Target, a YpoC-like domain-containing protein from Bacillaceae: MYGPFPAVKQFPSIAPDSFELMPAFLHEANYYHNKVVYQPWNKANFSECVKLVFDKWRQLKQEIQLFVKERDSNRLQQGLTIGVEYFLECLYWVNEKPVTFKNGLVDPSLEVKPFNLEDRLQFILKRLNGYHSFKQLDELYKELEKQFAIKLVRLKRSN

Starting design, an 81-residue minibinder: SILDEYESLVLGFEIKGDSPDAEQARFLKNQILAVIKRLRKLKAKGKNQSESDRDEIAILEDRLEALVKGFRQVKAILEAQ

Folding the sequences together gives this model.
Amino acid sequence: MYGPFPAVKQFPSIAPDSFELMPAFLHEANYYHNKVVYQPWNKANFSECVKLVFDKWRQLKQEIQLFVKERDSNRLQQGLTIGVEYFLECLYWVNEKPVTFKNGLVDPSLEVKPFNLEDRLQFILKRLNGYHSFKQLDELYKELEKQFAIKLVRLKRSN
Amino acid sequence: SILDEYESLVLGFEIKGDSPDAEQARFLKNQILAVIKRLRKLKAKGKNQSESDRDEIAILEDRLEALVKGFRQVKAILEAQ
């Protein structure tokens, strides 16, 4: 099994010094290649970066809904793949950690996660061109966003 | 109890075949049963519930309602076949 992503696209050899939404895992690729410029997952950044990725999911969801209606299996698979990638960014960054697949898709150290996440992700990944997988993925986002909101409230109370 | 009602709902329906709808129904049934089991464990703590336990209960109750809604929908599709 190769590293935490498919082969990193050749194009940016220079790490960006600010948040970039696309492609998924860009900041982790730079971090793991010792190009530590911007870390969306750190304490200062994770709240805003997670919000931006949830907003992107809401936009992508509208496109995926059209692909389901049109029965466009190829675009549905592409959209759900991107949706899972953004979900993994949200998941790890809510936990203030970079995405890593060293210990499987869901690292055991993640404390904030949807209930039965591993089984639910496995269902989705086996059926990336299935109409039910879109619904299941959207439920994972909704649950994670609720837990993210609770974490933010608790952090404010600790101040 | 509502947990008993939802448990009876998913256990009382025999899911047949290997269609995508049947696979979804089995998946939802298993998720519903897992959520019910966890909710019963958390609720059994009563006054010993932590703030985290109460937060988890609220999240799981919302999850359960969404799961049951999804199960009823796919059940209706399967019954129409």
């Amino acid at each position: 099994m190769y590293g935490p992503f498919p082969a990193v696209k050749q194009f940016p050899s220079i790490a960006p010094d600010s948040f970039e939404l696309m492609p998924a895992f860009l900041h982790e690729a730079n971090y793991y290649h010792n190009k530590v410029v911007y870390q969306p997952w750190n304490k200062a950044n994770f709240s805003e970066c997670v919000k931006l990725v949830f907003d992107k999911w809401r936009q992508l969801k509208q496109e995926i809904q059209l692909f389901v209606k049109e029965r466009d299996s190829n675009r549905l698979q592409q959209g759900l793949t991107i949706g899972v990638e953004y979900f993994l960014e949200c998941l790890y960054w809510v936990n203030e950690k970079p995405v890593t697949f060293k210990n499987g898709l869901v690292d055991p150290s993640l404390e904030v996660k949807p209930f039965n996440l591993e089984d639910r992700l496995q269902f989705i990944l086996k059926r990336l061109n299935g109409y039910h997988s879109f619904k299941q993925l959207d439920e994972l986002y909704k649950e994670l966003e609720k837990q993210f909101a609770i974490k933010l409230v608790r952090l404010k109370r600790s101040n | 109890s509502i947990l008993d009602e939802y448990e009876s709902l998913v256990l009382g329906f025999e899911i047949k075949g290997d269609s995508p709808d049947a696979e979804q129904a089995r998946f939802l049934k298993n998720q519903i049963l897992a959520v019910i089991k966890r909710l019963r464990k958390l609720k059994a703590k009563g006054k010993n519930q932590s703030e985290s336990d109460r937060d988890e209960i609220a999240i799981l109750e919302d999850r359960l309602e969404a799961l049951v809604k999804g199960f009823r929908q796919v059940k209706a599709i399967l019954e129409a076949q």

The target site combines hydrophobic side chains (F115, F123, I150), polar ones (H132, Q136) and many charges, including R120, R127, E139, E143, K146, R154 and R157. The binder meets it with helices 2 and 3. Below, residues numbered up to 81 are the binder's, and all higher numbers are the target's. Every structure and binding outcome here is a computed prediction, not a laboratory measurement.

## Round 1: S52D/R63A

On helix 3, S52 grazes R154, while R63 forms a salt bridge with E143 but also lies against the like-charged R120. What is the verdict on S52D/R63A?

Result: Highly beneficial in the prediction, and this becomes the current lead. D52 forms a salt bridge with R154, and A63 still touches E143. The added charge pair and relief of repulsion from R120 could each contribute.

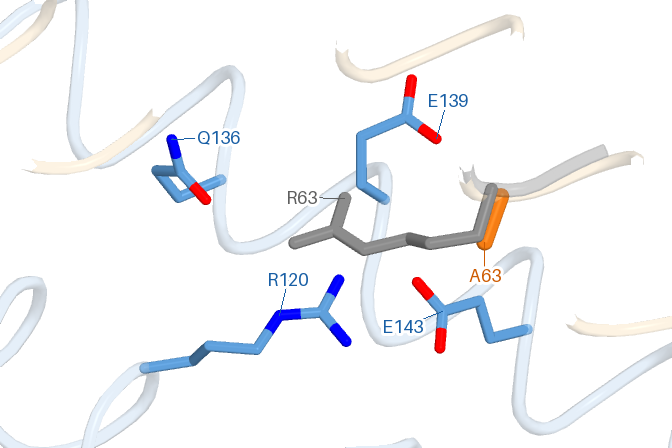
R63A, with the old side chain gray, the new one orange, and target residues R120, Q136, E139 and E143 blue. These views use one predicted model apiece and draw its polar contacts as dashes; the text goes by what most predictions agree on, which may be fewer bonds.

## Round 2: L60P

L60, on helix 3, rests against F115. Is L60P a good or bad idea for binding?

Result: A bad idea; predicted binding drops sharply, and the binder cannot be placed reliably. Proline probably disrupts the helix as well as removing leucine's hydrophobic contact.

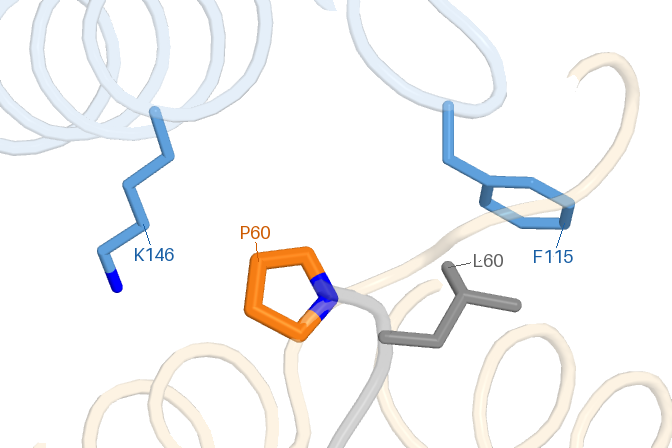
L60P laid onto the lead's pose, with target F115 and K146.

## Round 3: Q31N

Q31, on helix 2, hydrogen-bonds to N116 and leans on R120. Does binding drop with Q31N?

Result: Yes, it is predicted to drop. N31 keeps the hydrogen bond but loses R120, suggesting that an amide one carbon shorter lacks the necessary reach.

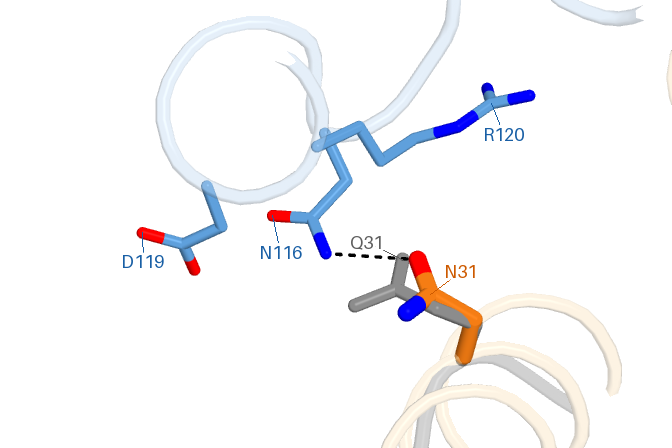
Q31N with target N116, D119 and R120.

## Round 4: Q31Y/I59L

Q31 meets N116 and R120, while I59, on helix 3, sits against Q147 and I150. What does Q31Y/I59L do to the interaction?

Result: It greatly loosens the modelled interaction, leaving no dependable binding arrangement. The bulky ring or leucine's different branching may fit poorly, but their effects cannot be separated.

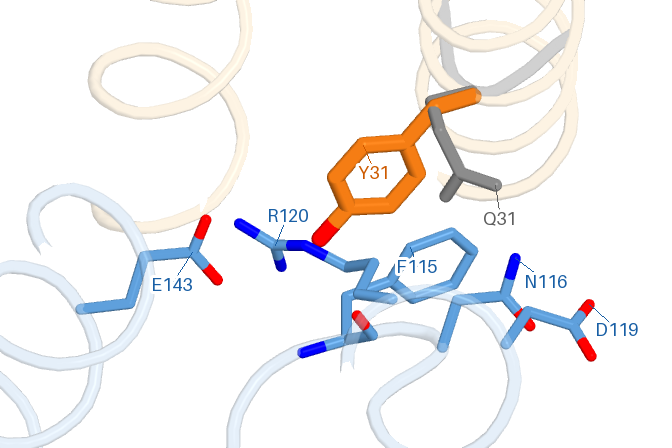
Q31Y overlaid on the lead's pose, with target F115, N116, D119, R120 and E143.

## Round 5: Q24W

Q24, on helix 2, touches H132 and hydrogen-bonds to Q136. Is Q24W worse at binding than the current lead?

Result: No, it is predicted to be far better, and it is carried forward. W24 lies against F123, H132 and Q136, and I59 gains contact with K146. The broad indole likely buries enough of this partly aromatic patch to outweigh the lost hydrogen bond.

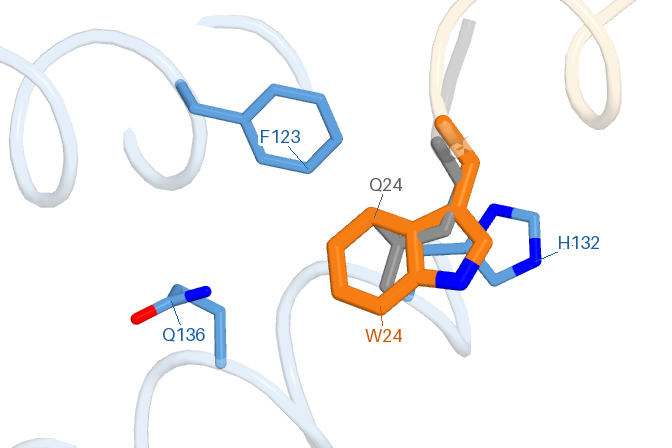
Q24W with target F123, H132 and Q136.

## Round 6: W24F/F27L

W24 covers F123, H132 and Q136; F27, a helical turn away, contacts R120, F123 and Q136. What is the verdict on W24F/F27L?

Result: Severely detrimental to predicted binding, with no trustworthy placement of the binder. Shrinking both side chains may leave their shared patch poorly covered, though neither can be blamed individually.

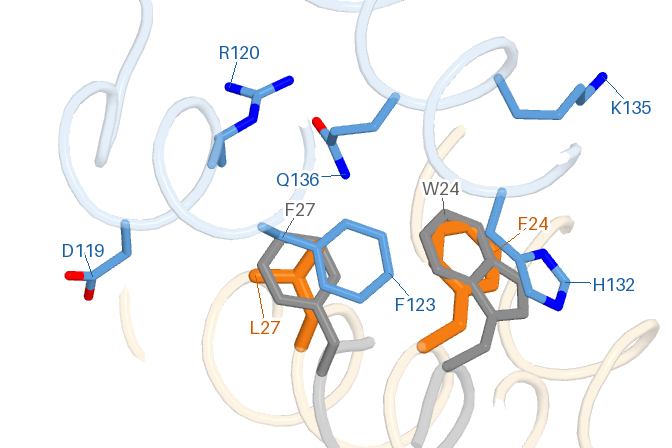
W24F/F27L with target residues including R120, F123, H132 and Q136.

## Round 7: D62E/A66Y

On helix 3, D62 forms a salt bridge with K146, and A66 just brushes E139. Is D62E/A66Y a good idea or a bad one?

Result: A bad one; computed affinity falls steeply. E62 rests on K146 and keeps the bridge, Y66 only skims E139 and K146, and I59 loses K146. The added bulk may disturb packing around that lysine.

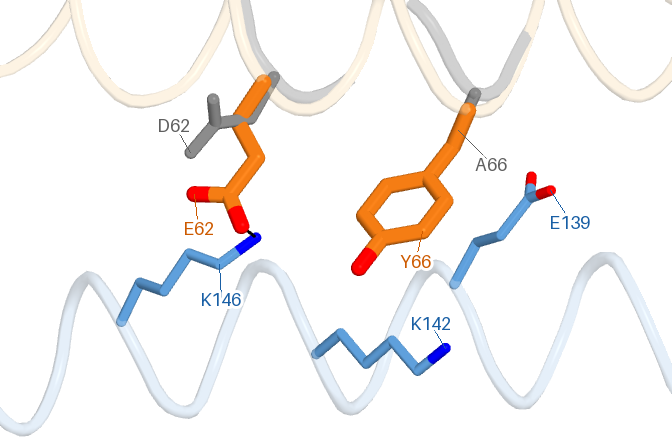
D62E/A66Y with target E139, K142 and K146.

## Round 8: E23L/A34L

On helix 2, E23 pairs with the oppositely charged R127, and A34 nestles against F115. Does E23L/A34L make binding drop?

Result: Yes, predicted binding plunges, and the binder's position becomes uncertain. Losing the salt bridge, crowding F115 with a larger side chain, or both could be responsible.

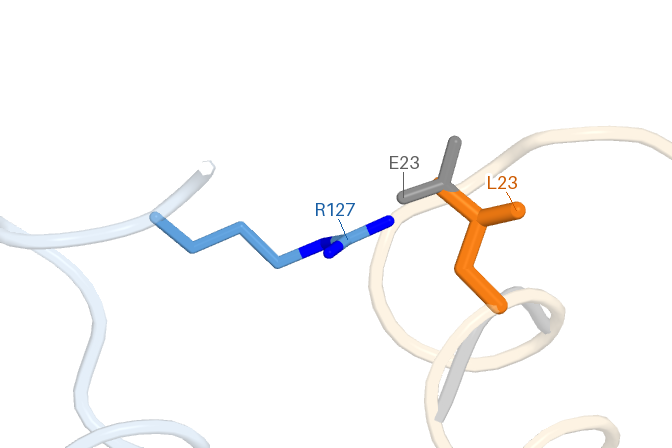
E23L laid onto the lead's pose, with target R127.

## Round 9: D55E

D55, on helix 3, touches I150 and forms a salt bridge with R154. What does D55E do to the interaction?

Result: It loosens the predicted interaction. E55 keeps the same partners, while E51 loses contact with R154 and W24 gains a hydrogen bond to H132. The longer acid may unsettle its neighbours, but the contacts offer no clear explanation.

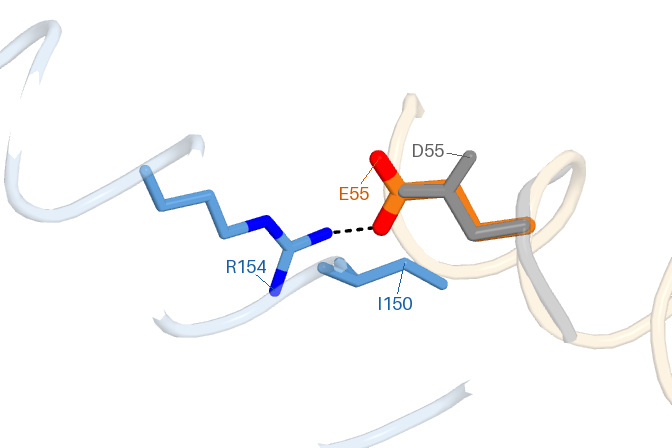
D55E with target I150 and R154.

## Round 10: A66L

A66 makes only glancing contact with E139. Is A66L worse at binding than the current lead?

Result: Yes, it is computed to be worse, although L66 meets E139 more fully. A hydrophobic group may shield the carboxylate from water without offering it a polar partner, a cost that might also apply to the earlier tyrosine.

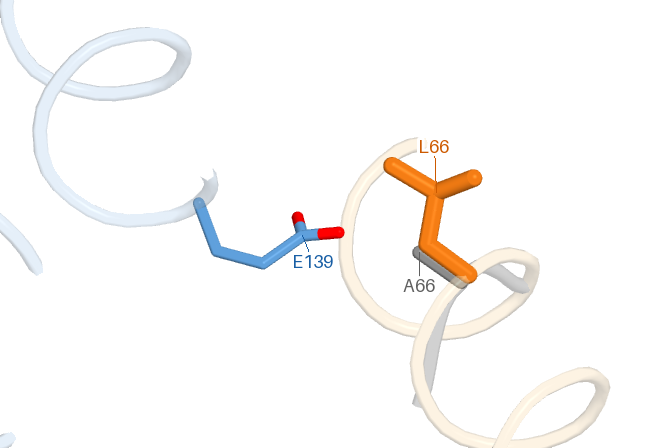
A66L with target E139.

## Round 11: A63Y

In the current lead, A63 scarcely reaches E143. What is the verdict on A63Y?

Result: Beneficial to predicted binding, and the replacement is kept. Y63 hydrogen-bonds to R120 and Q136 and lies against R120 and E139. I59 gains contact with E143, while Q31 loses its hydrogen bond to N116. Tyrosine plausibly suits this patch of mixed charges by offering reach and a polar tip without arginine's positive charge.

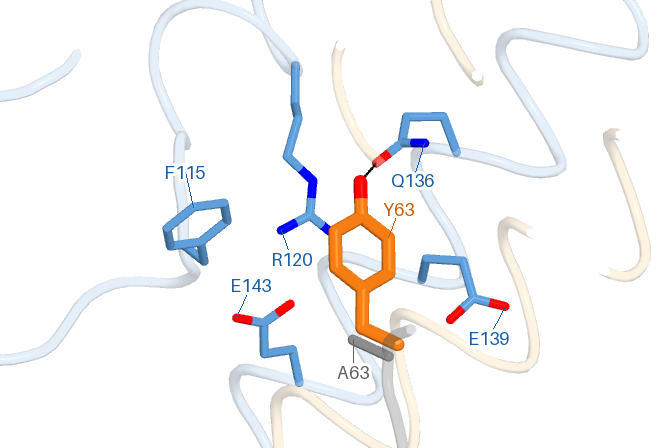
A63Y with target F115, R120, Q136, E139 and E143.

## Round 12: P20R

P20, on helix 2, lightly brushes H132. Is P20R a good or bad idea for binding?

Result: Neither, really. Predicted binding holds steady, and the lead keeps proline. R20 reaches R127, but repulsion between the like charges may cancel any benefit from the contact.

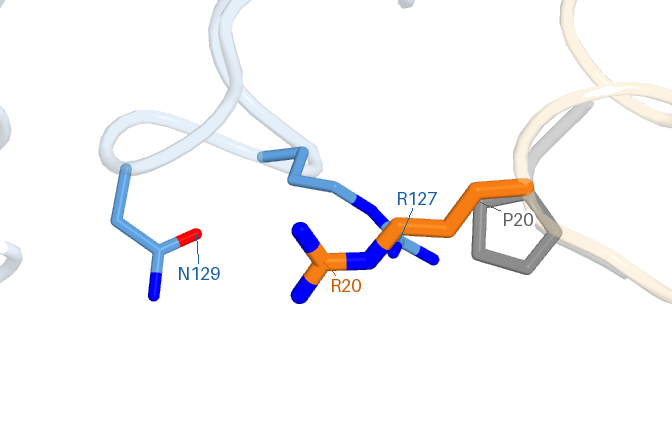
P20R with target R127 and N129.

## Round 13: I59L/Y63S

I59 now contacts E143 and K146, while Y63 engages R120, Q136 and E139. Does binding drop with I59L/Y63S?

Result: Yes, modelled binding drops. L59 touches K146, Q147 and I150, and S63 hydrogen-bonds to E143. Hydrogen bonds also appear from D21 to H132 and from Q31 to N116. These may fail to make up for tyrosine's lost contacts, though leucine could share the blame.

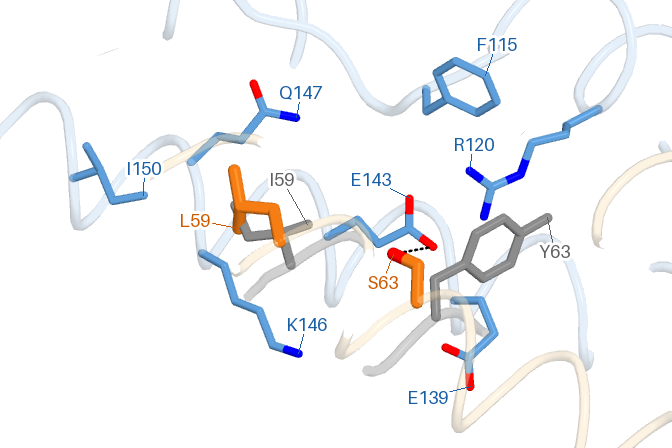
I59L/Y63S with target residues including R120, E139, E143, K146, Q147 and I150.

## Round 14: D52K

D52 forms a salt bridge with R154. What does the charge reversal D52K do to the interaction?

Result: Nothing notable; the predicted interaction holds, and D52 stays. K52 touches R154 without a salt bridge. The bridge therefore seems dispensable here, which hints, without proving, that removing R63 mattered more in round 1.

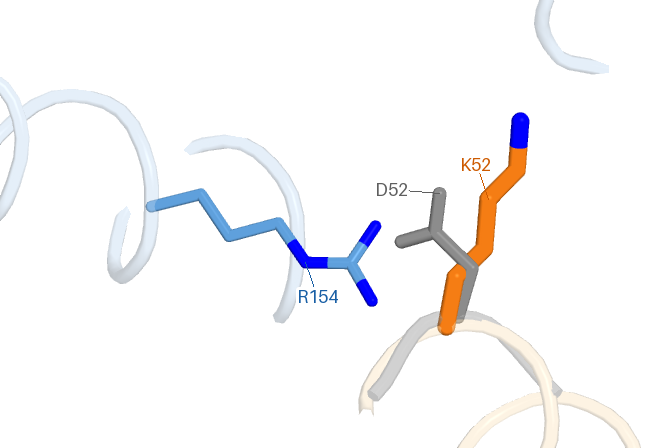
D52K with target R154.

## Round 15: W24Y/D55E

W24 lies across F123, H132 and Q136, and D55 meets I150 and R154. Is W24Y/D55E worse at binding than the current lead?

Result: No, it is predicted to be about equivalent, and the lead is unchanged. Both positions keep their partners, and Y24 adds a hydrogen bond to Q136 as Y63 loses its own. D21 and Q31 gain hydrogen bonds to H132 and N116, respectively. Tyrosine seems a workable aromatic at 24, but it is unclear whether it offsets a cost from E55 or that cost has faded in this lead.

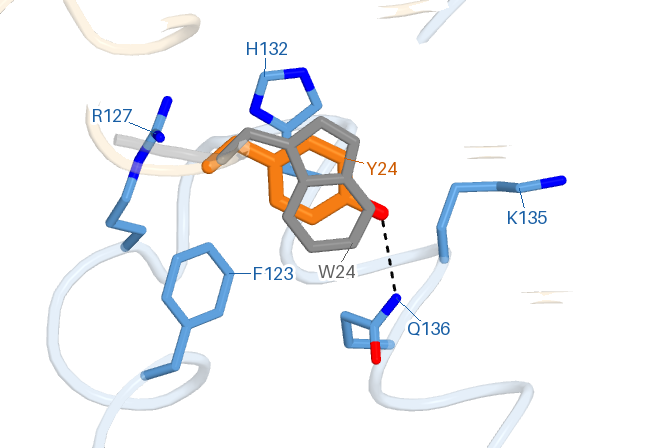
W24Y with target F123, R127, H132, K135 and Q136.

## Round 16: I59V

I59 rests against E143 and K146. What is the verdict on I59V?

Result: Neutral in the prediction, so isoleucine remains. V59 keeps E143 but loses K146, and W24 picks up K135. A smaller side chain with the same branching apparently suffices.

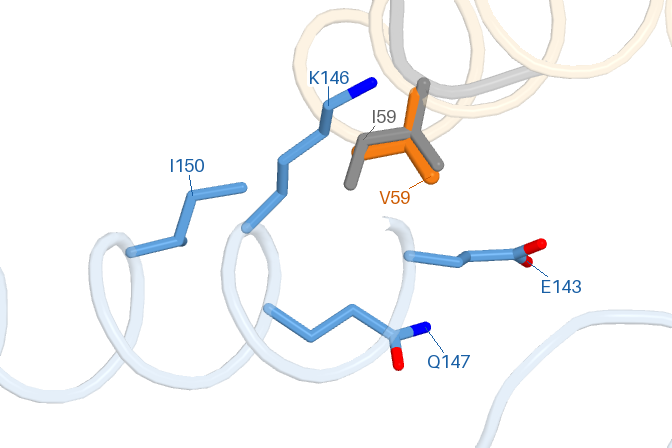
I59V with target E143, K146, Q147 and I150.

## Round 17: E51D/I59H

On helix 3, E51 forms a salt bridge with R157, and I59 contacts E143 and K146. Is E51D/I59H a good idea or a bad one?

Result: A bad one; predicted binding is far weaker. D51 loses R157 and only grazes R154, while H59 finds no consistent partner. W24 gains a hydrogen bond to H132, and Y63 gains contact with F115 and E143, without rescuing the design. The shorter acid, the more polar residue at 59, or both may account for the loss.

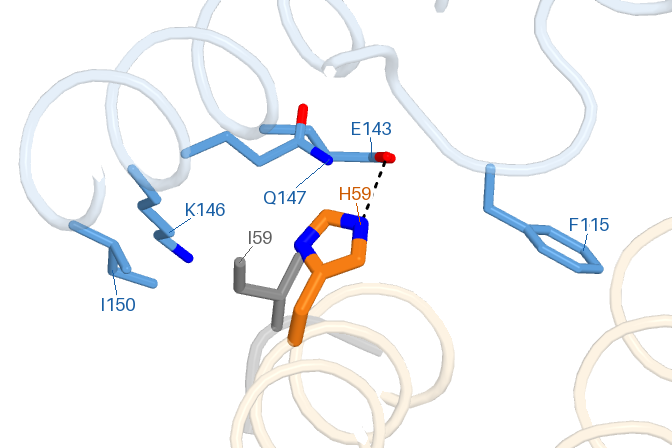
I59H with target F115, E143, K146, Q147 and I150.

## The final design

The best design is the lead from round 11, which carries Q24W/S52D/R63Y relative to the start. It is predicted to bind far better than the starting design, with a confidently modelled interface.

Final sequence: SILDEYESLVLGFEIKGDSPDAEWARFLKNQILAVIKRLRKLKAKGKNQSEDDRDEIAILEDYLEALVKGFRQVKAILEAQ

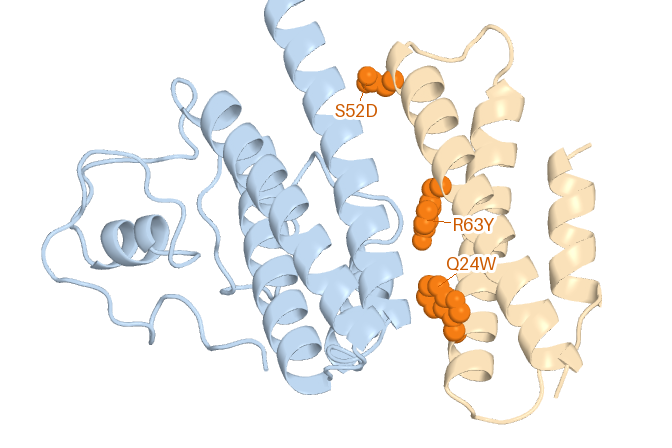
The final complex, with the target pale blue, the binder pale orange and the side chains changed by Q24W/S52D/R63Y as orange spheres.

## What this target wants

The predictions favor aromatic side chains over the target's R120, F123, H132 and Q136. The clearest evidence is for tryptophan at binder position 24, where tyrosine may also serve, and for a hydrogen-bonding tyrosine at 63. F27 joins this cluster, and glutamine at 31 reaches R120 where asparagine falls short.

Around the target's F115, the favored design keeps A34, V35, R38 and L60, and position 59 takes a branched hydrophobic residue, isoleucine or valine. Acids complement the target's basic residues: E23 with R127, E51 with R157, D55 with R154 and D62 with K146, although no round isolates the worth of these bridges. Positions 20 and 52 tolerate the positive charges tried there.

The predictions disfavor proline at 60 and leucine at 66, and probably a positive charge at 63 beside R120. They also disfavor shrinking 24 and 27 together, and the pairs Q31Y/I59L, D62E/A66Y, E23L/A34L, I59L/Y63S and E51D/I59H, where the cost cannot be assigned to either replacement alone.